The target is ribonuclease P protein component 4 from the TACK group.

Target sequence: MPSGHIHDMKEVREIAERNIRELLDLALKIFHKDRELARRYVDMAFRIAMKTRTRIPKEYKRLVCRKCRNLLIPGVNCRVRLQPRREPHVVVTCLNCGRMVRYLIKRRRKSSMEPLTETKS

Starting antibody Fv, with heavy (H:) and light (L:) chains each numbered sequentially: VH: EVQLVQSGAEVKKPGESLKISCKGSGYGFNYFAIGWVRQMPGKGLEWMGMIYPIIDFTRYSPSFQGQVTISADKSITTAYLQWSSLKASDTAMYYCARFPQKGVDNAGFPWGQGTLVTVSS VL: DIVMTQTPLSSPVTLGQPASISCRSSQSLLHSDGDTYLSWLQQRPGQPPRLLIYKVSTRESGVPDRFSGSGAGTDFTLKISRVEAEDVGVYYCMQNLQYPYTFGGGTKVEIK

A model of the two together, with the target as the first chain:
Amino acid sequence: MPSGHIHDMKEVREIAERNIRELLDLALKIFHKDRELARRYVDMAFRIAMKTRTRIPKEYKRLVCRKCRNLLIPGVNCRVRLQPRREPHVVVTCLNCGRMVRYLIKRRRKSSMEPLTETKS
Amino acid sequence: EVQLVQSGAEVKKPGESLKISCKGSGYGFNYFAIGWVRQMPGKGLEWMGMIYPIIDFTRYSPSFQGQVTISADKSITTAYLQWSSLKASDTAMYYCARFPQKGVDNAGFPWGQGTLVTVSS
Amino acid sequence: DIVMTQTPLSSPVTLGQPASISCRSSQSLLHSDGDTYLSWLQQRPGQPPRLLIYKVSTRESGVPDRFSGSGAGTDFTLKISRVEAEDVGVYYCMQNLQYPYTFGGGTKVEIK
């Protein structure tokens, strides 16, 4: 009885998401030994995501450069700079392709008396 | 506000195991290395090693290689320092700190408050 | 391992007078990127260390300008132009050029 006869897009995306996670976890695991192999695993994960119209899982989005598909590891292959004042955030620059990404620094949940959290510069 | 909060003081006997913790908040904990520092009573600072949580990469000082285990739980942004069998000579203050990293600008050098470990028969 | 040697071990100072702490590394702390990876830390009694100076001479935010750092290569100096009561503690140099990171032995600054 072939189970593939009734596959719908939900099942395809679930399988794809699992495979994407496995590839990205493998990339993180091998990164310190073989950076180019890690990049190839990330590229494979992106190709699966495109083919199956599946999103890269949220917990991995900060870890990959969408442009060059390298892992983004601060102090190794990306530059991290804390943005001063106004709306404090982190600027991450991929050192391979120059792409810049900004992440807002999370502040404490609003209360009538809580100020924005200041990040050291 | 960047904070590193360590677990409380410990009183142990030789041969017992111990795991102390360092919880980071106010920054992207998993994306930066956390180091452990020993300060024996009346003595200076000794770098024991570090972990880079997102890639699960550890590095130990040669003096501490094989003597302790450094680990992290990314889901609760917590680093650990662990002994399988304590010795009286392990009596010391232990600090966690986010050490400066090349390519990481304006990040400061936050330290935990310290965990006093006392090992006596 | 890069050995960091500090002198003096103890520096009793009259309030308002200068203090000078020396640190020497067993090899150059200059990186190929042009920066020198030498930091100075202060540990007040009963407190964790805190950063004063990084990359030889750059003061961390909130550090008074009476603290200054200088040096190059293997020889570095921390100066306190006018010692105040709050400056009592132990001062450490540290290198973060290469693993294992290493500290100097510390210099105790006291008011005499």

Nothing here has been measured, and all structures and effects on binding are computed predictions.

The first trial changes A to M at position H:107, in CDR-H3, where the alanine has no consistent contact with the target. The result is a predicted gain, and this variant becomes the parent sequence. Methionine finds no stable partner either, and H:I54 loses its contact with target L63, so the contacts do not explain the gain.

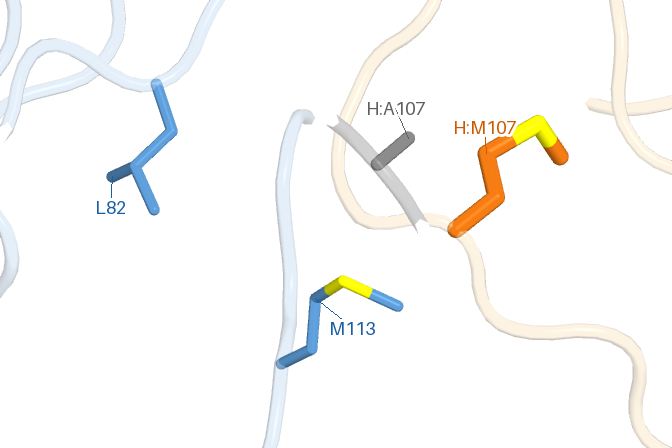
A to M at H:107, with the old side chain in gray, the new one in orange, and target L82 and M113 in blue. Here and below, any dashes link polar atoms that lie close in one sampled model; the text goes by what most predictions agree on, which may be fewer bonds.

Trial 2 substitutes Q to W at position H:101, whose glutamine hydrogen bonds to the backbone of target P74. The modelled interface deteriorates sharply, and the substitution is dropped. The antibody can no longer be placed reliably, perhaps because the bulky indole can neither fit against this target loop nor reproduce the hydrogen bond.

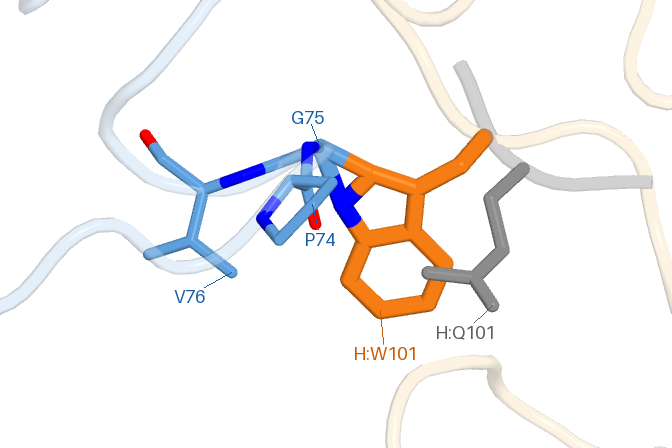
Q to W at H:101, beside target P74, G75 and V76.

In trial 3 the change is D to Q at position H:105. The aspartate lies against target R81, forms a salt bridge with it, and shares a backbone hydrogen bond with target V80. This is expected to reduce affinity, so aspartate stays. Glutamine keeps the backbone bond and the packing, but offers R81 only a neutral hydrogen bond, which suggests that the negative charge matters along this arginine-bearing strand.

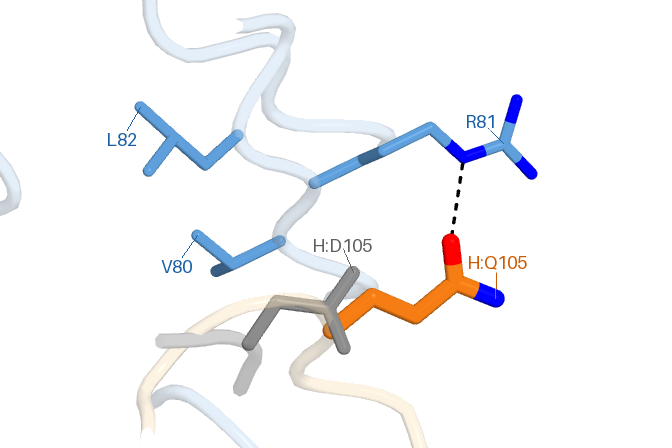
D to Q at H:105, with target V80, R81 and L82.

Trial 4 moves to CDR-H2 with I to F at position H:55, where isoleucine nestles against target F31 and I73. A large predicted loss follows, and the parent sequence stands. There is no dependable binding mode to inspect, but a rigid ring is probably too big for this hydrophobic site.

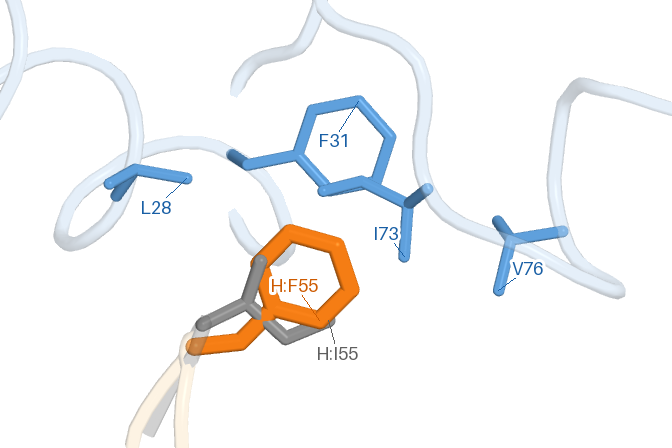
I to F at H:55, overlaid on the parent's pose, with target L28, F31, I73 and V76.

Trial 5 replaces the same partner of target F31 and I73, this time with I to H at position H:55. The modelled interface deteriorates severely, and isoleucine is retained. Again the complex has no trustworthy arrangement. Histidine likely shares phenylalanine's problem of shape, while also bringing polar nitrogens to a nonpolar surface.

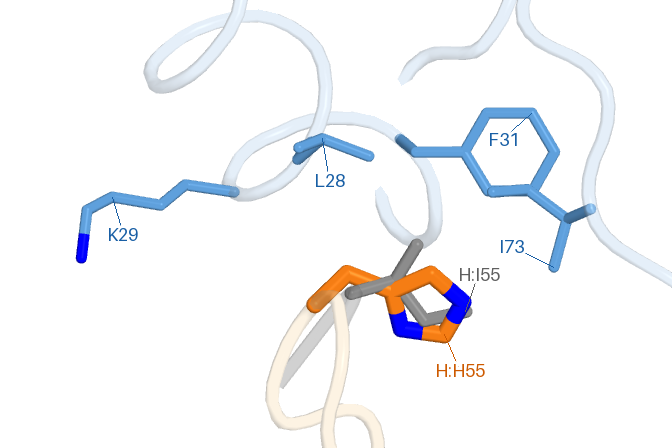
I to H at H:55, overlaid on the parent's pose, with target L28, K29, F31 and I73.

Next door, trial 6 makes I to D at position H:54, whose side chain rests on the helical target residue L28. Affinity is expected to fall steeply, and the variant is set aside. Its position on the target is uncertain. Presumably a carboxylate pays heavily to shed water beside a leucine and gets nothing in return.

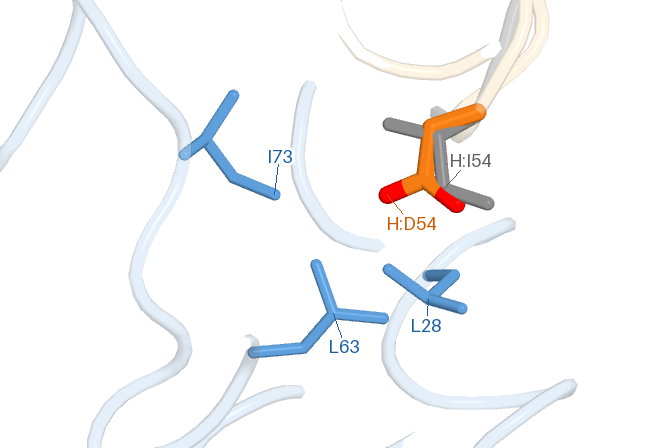
I to D at H:54, overlaid on the parent's pose, with target L28, L63 and I73.

Trial 7 returns to CDR-H3 for K to S at position H:102, where lysine only grazes target G75. The predicted loss is large, so lysine remains. No reliable complex emerges, and so faint a contact cannot account for that. The lysine may support the loop's conformation.

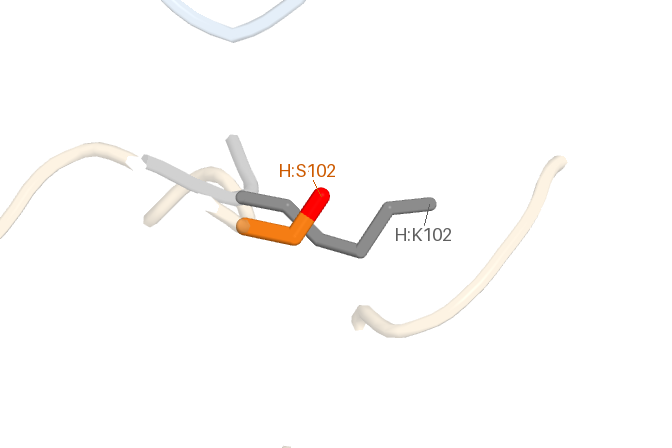
K to S at H:102, with no target residue near enough to be drawn.

Trial 8 introduces G to Y at position H:103, where glycine makes a main-chain hydrogen bond with target V80. The modelled interface improves, and H:Y103 joins H:M107 in the parent sequence. Tyrosine preserves that bond and lays its side chain against target G75, R79 and L95, plausibly covering surface that glycine leaves bare. The antibody also shifts: H:I54 regains target L63, while H:Y52 loses target V76 and H:N106 no longer leans on target L82.

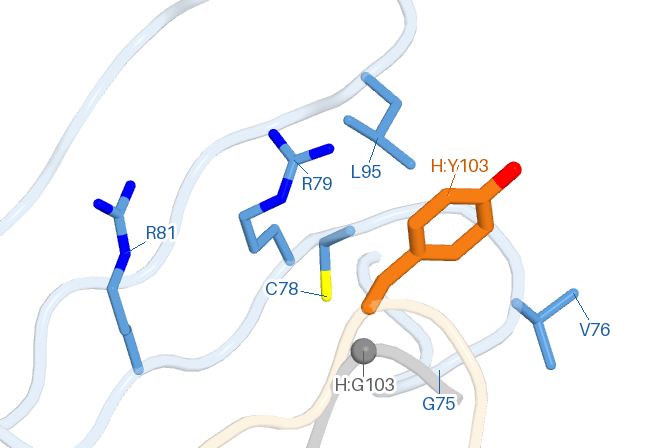
G to Y at H:103, among target G75, V76, C78, R79, R81 and L95.

For trial 9 the substitution is M to L at position H:107, where methionine still lacks a persistent partner. Predicted binding is essentially unchanged, and methionine is kept. Leucine does reach target L82, and H:G28 gains a backbone hydrogen bond with target L116, but these additions bring no evident net benefit.

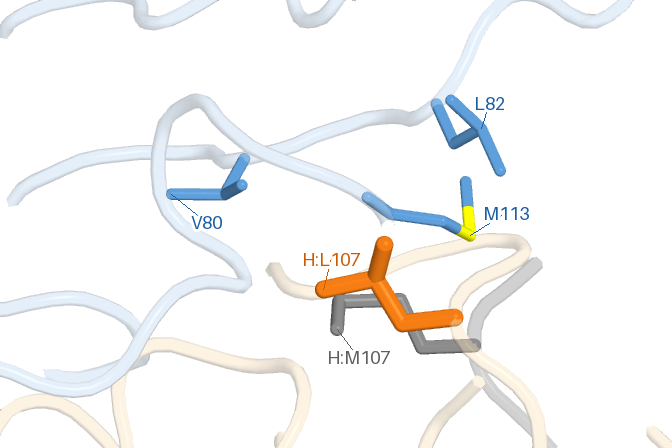
M to L at H:107, near target V80, L82 and M113.

Trial 10 makes Y to L at position H:103, replacing the ring that covers target G75, R79 and L95. The modelled interface holds level, leaving tyrosine in the parent sequence. Leucine touches the same residues and keeps the bond to target V80, while the H:I55 backbone picks up a hydrogen bond to target H32. The advantage over glycine therefore seems to come from filling this space, with no need for an aromatic ring.

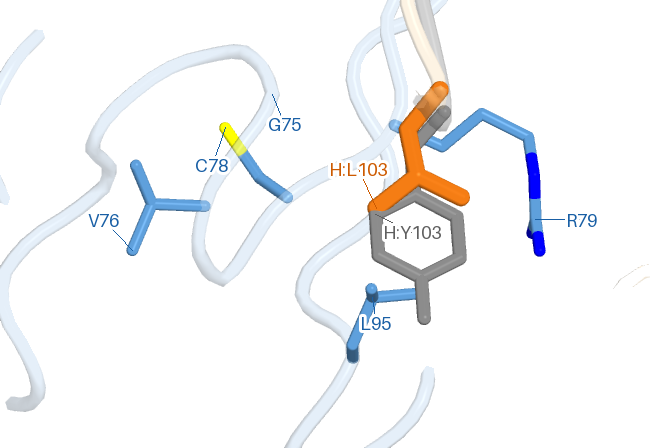
Y to L at H:103, among target G75, V76, C78, R79 and L95.

Trial 11 changes F to E at position H:57, a CDR-H2 residue that sits against target H32. The substitution is expected to enhance affinity and is carried into the parent sequence. Glutamate lies against the same histidine without a new hydrogen bond or salt bridge, so the contacts leave the gain unexplained. An acidic group may simply suit the neighbourhood, since that histidine has lysines close by in the target sequence.

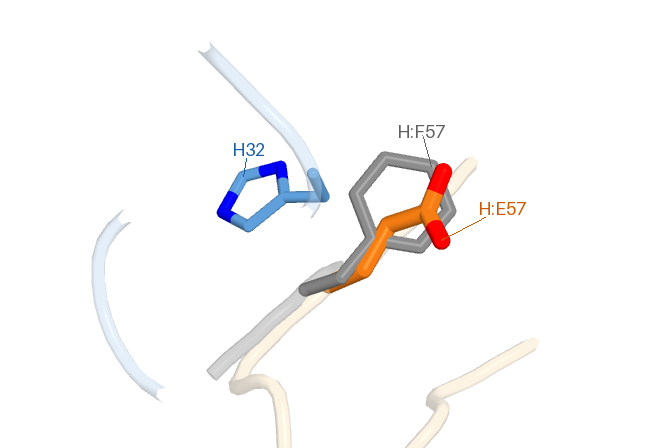
F to E at H:57, next to target H32.

In trial 12, I to L at position H:55 alters the side chain that meets target F31 and I73. This gives a predicted loss, and isoleucine stays. Leucine retains both partners, H:Y31 adds a hydrogen bond to the backbone of target E59, and H:Y103 reaches target V76, so no missing contact explains the result. Taken with the two ring substitutions, it suggests a site sensitive to shape, where moving a branch costs something and a ring costs much more.

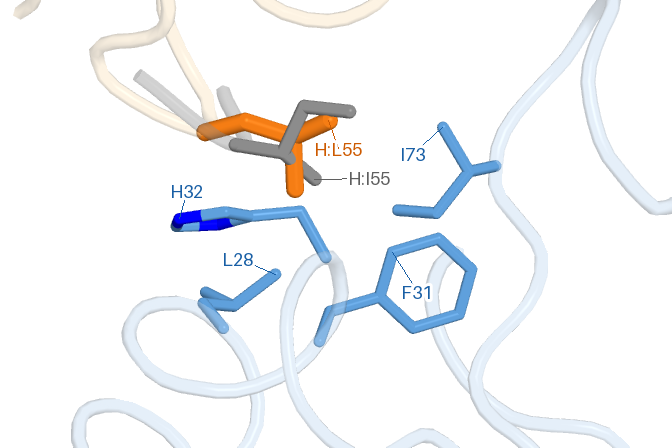
I to L at H:55, with target L28, F31, H32 and I73.

Trial 13 repeats M to L at position H:107, now with H:E57 present and the methionine brushing target V80, L82 and L116. Expected affinity hardly moves, and the parent sequence is unchanged. Leucine again settles against L82, and the H:I55 backbone hydrogen bonds to target H32. The two similarly sized hydrophobic residues appear interchangeable here.

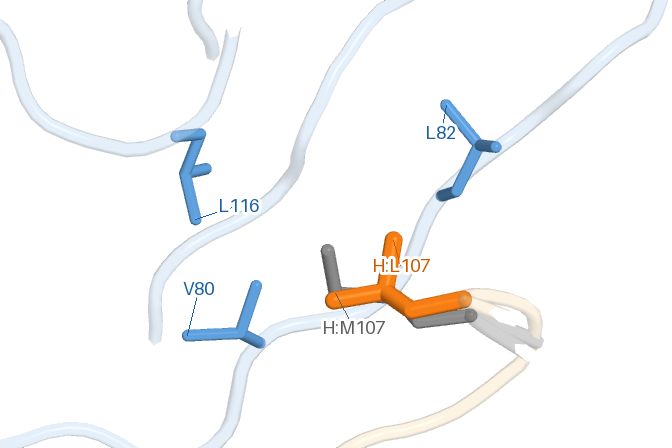
M to L at H:107, near target V80, L82 and L116.

Trial 14 turns to CDR-H1 with G to L at position H:28, whose backbone hydrogen bonds to that of target P115. Neither a gain nor a loss is predicted, and glycine is retained. Leucine trades the bond for side-chain contacts with target R62 and M113, and the two effects may roughly cancel.

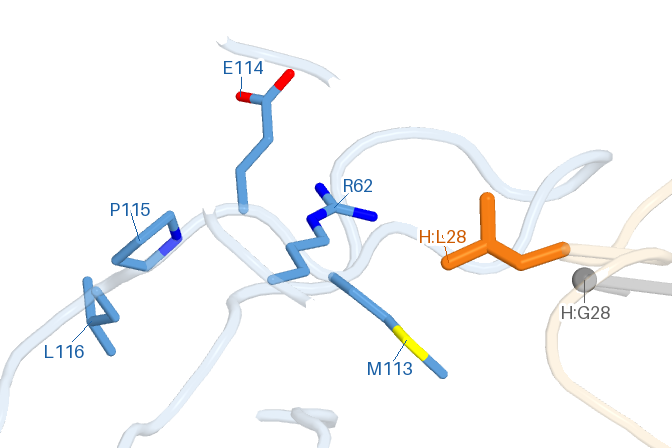
G to L at H:28, with target R62, M113, E114, P115 and L116.

Trial 15 substitutes F to I at position H:32, where the phenyl ring lies against target P74. The modelled interface deteriorates, so phenylalanine stays. Isoleucine makes no lasting target contact, the antibody shifts, and H:D105 loses its salt bridge with target R79. Aromatic rings pair well with proline, and the shorter side chain probably cannot provide the same brace.

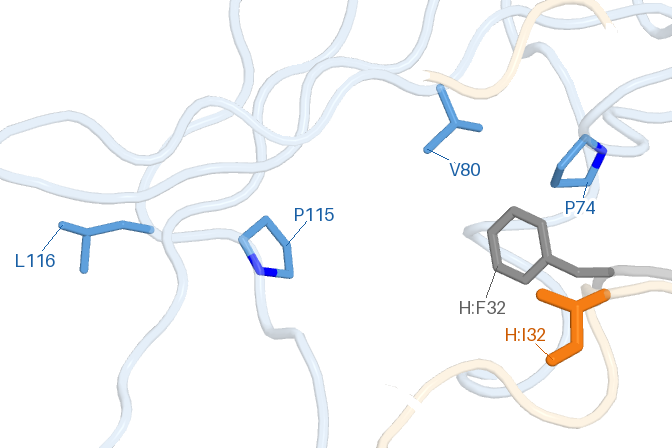
F to I at H:32, with target P74, V80, P115 and L116.

The best design overall is the parent sequence established in trial 11, combining A to M at H:107, G to Y at H:103 and F to E at H:57. It shows a large predicted gain over the start, although confidence in its modelled interface is only moderate.

Final sequence: VH: EVQLVQSGAEVKKPGESLKISCKGSGYGFNYFAIGWVRQMPGKGLEWMGMIYPIIDETRYSPSFQGQVTISADKSITTAYLQWSSLKASDTAMYYCARFPQKYVDNMGFPWGQGTLVTVSS VL: DIVMTQTPLSSPVTLGQPASISCRSSQSLLHSDGDTYLSWLQQRPGQPPRLLIYKVSTRESGVPDRFSGSGAGTDFTLKISRVEAEDVGVYYCMQNLQYPYTFGGGTKVEIK

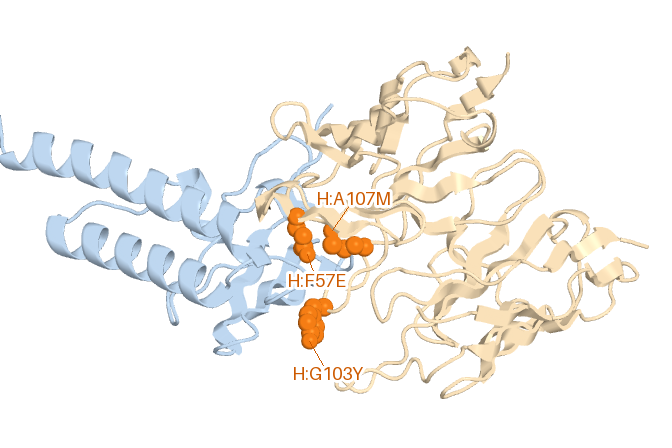
The final complex, with the target in pale blue, the binder in pale orange, and side chains that differ from the start as orange spheres.

The predictions favor a binder whose heavy-chain loops engage the target's hydrophobic patch, its loop around P74 and the strand that follows. On the patch they favor isoleucine at H:54, against target L28, and at H:55, against target F31 and I73. Nearby, H:Y31 meets target L63, and glutamate is preferred to phenylalanine at H:57. Target P74 is surrounded by H:F32, H:Y52 and H:V104. Only the first of these is varied, and there the aromatic ring is preferred to isoleucine.

Along the strand, CDR-H3 hydrogen bonds to the backbone of target V80 and L82 through H:Y103, H:D105 and H:N106. Here the predictions favor a negative charge at H:105 for target R79 and R81, and a substantial side chain such as tyrosine or leucine at H:103. Methionine and leucine serve about equally at H:107. H:Q101 and H:K102 are best kept, even though neither is a prominent contact in the final model. The changes to avoid are rings or altered branching at H:55, an acid at H:54, tryptophan at H:101, serine at H:102, and loss of either the ring at H:32 or the charge at H:105.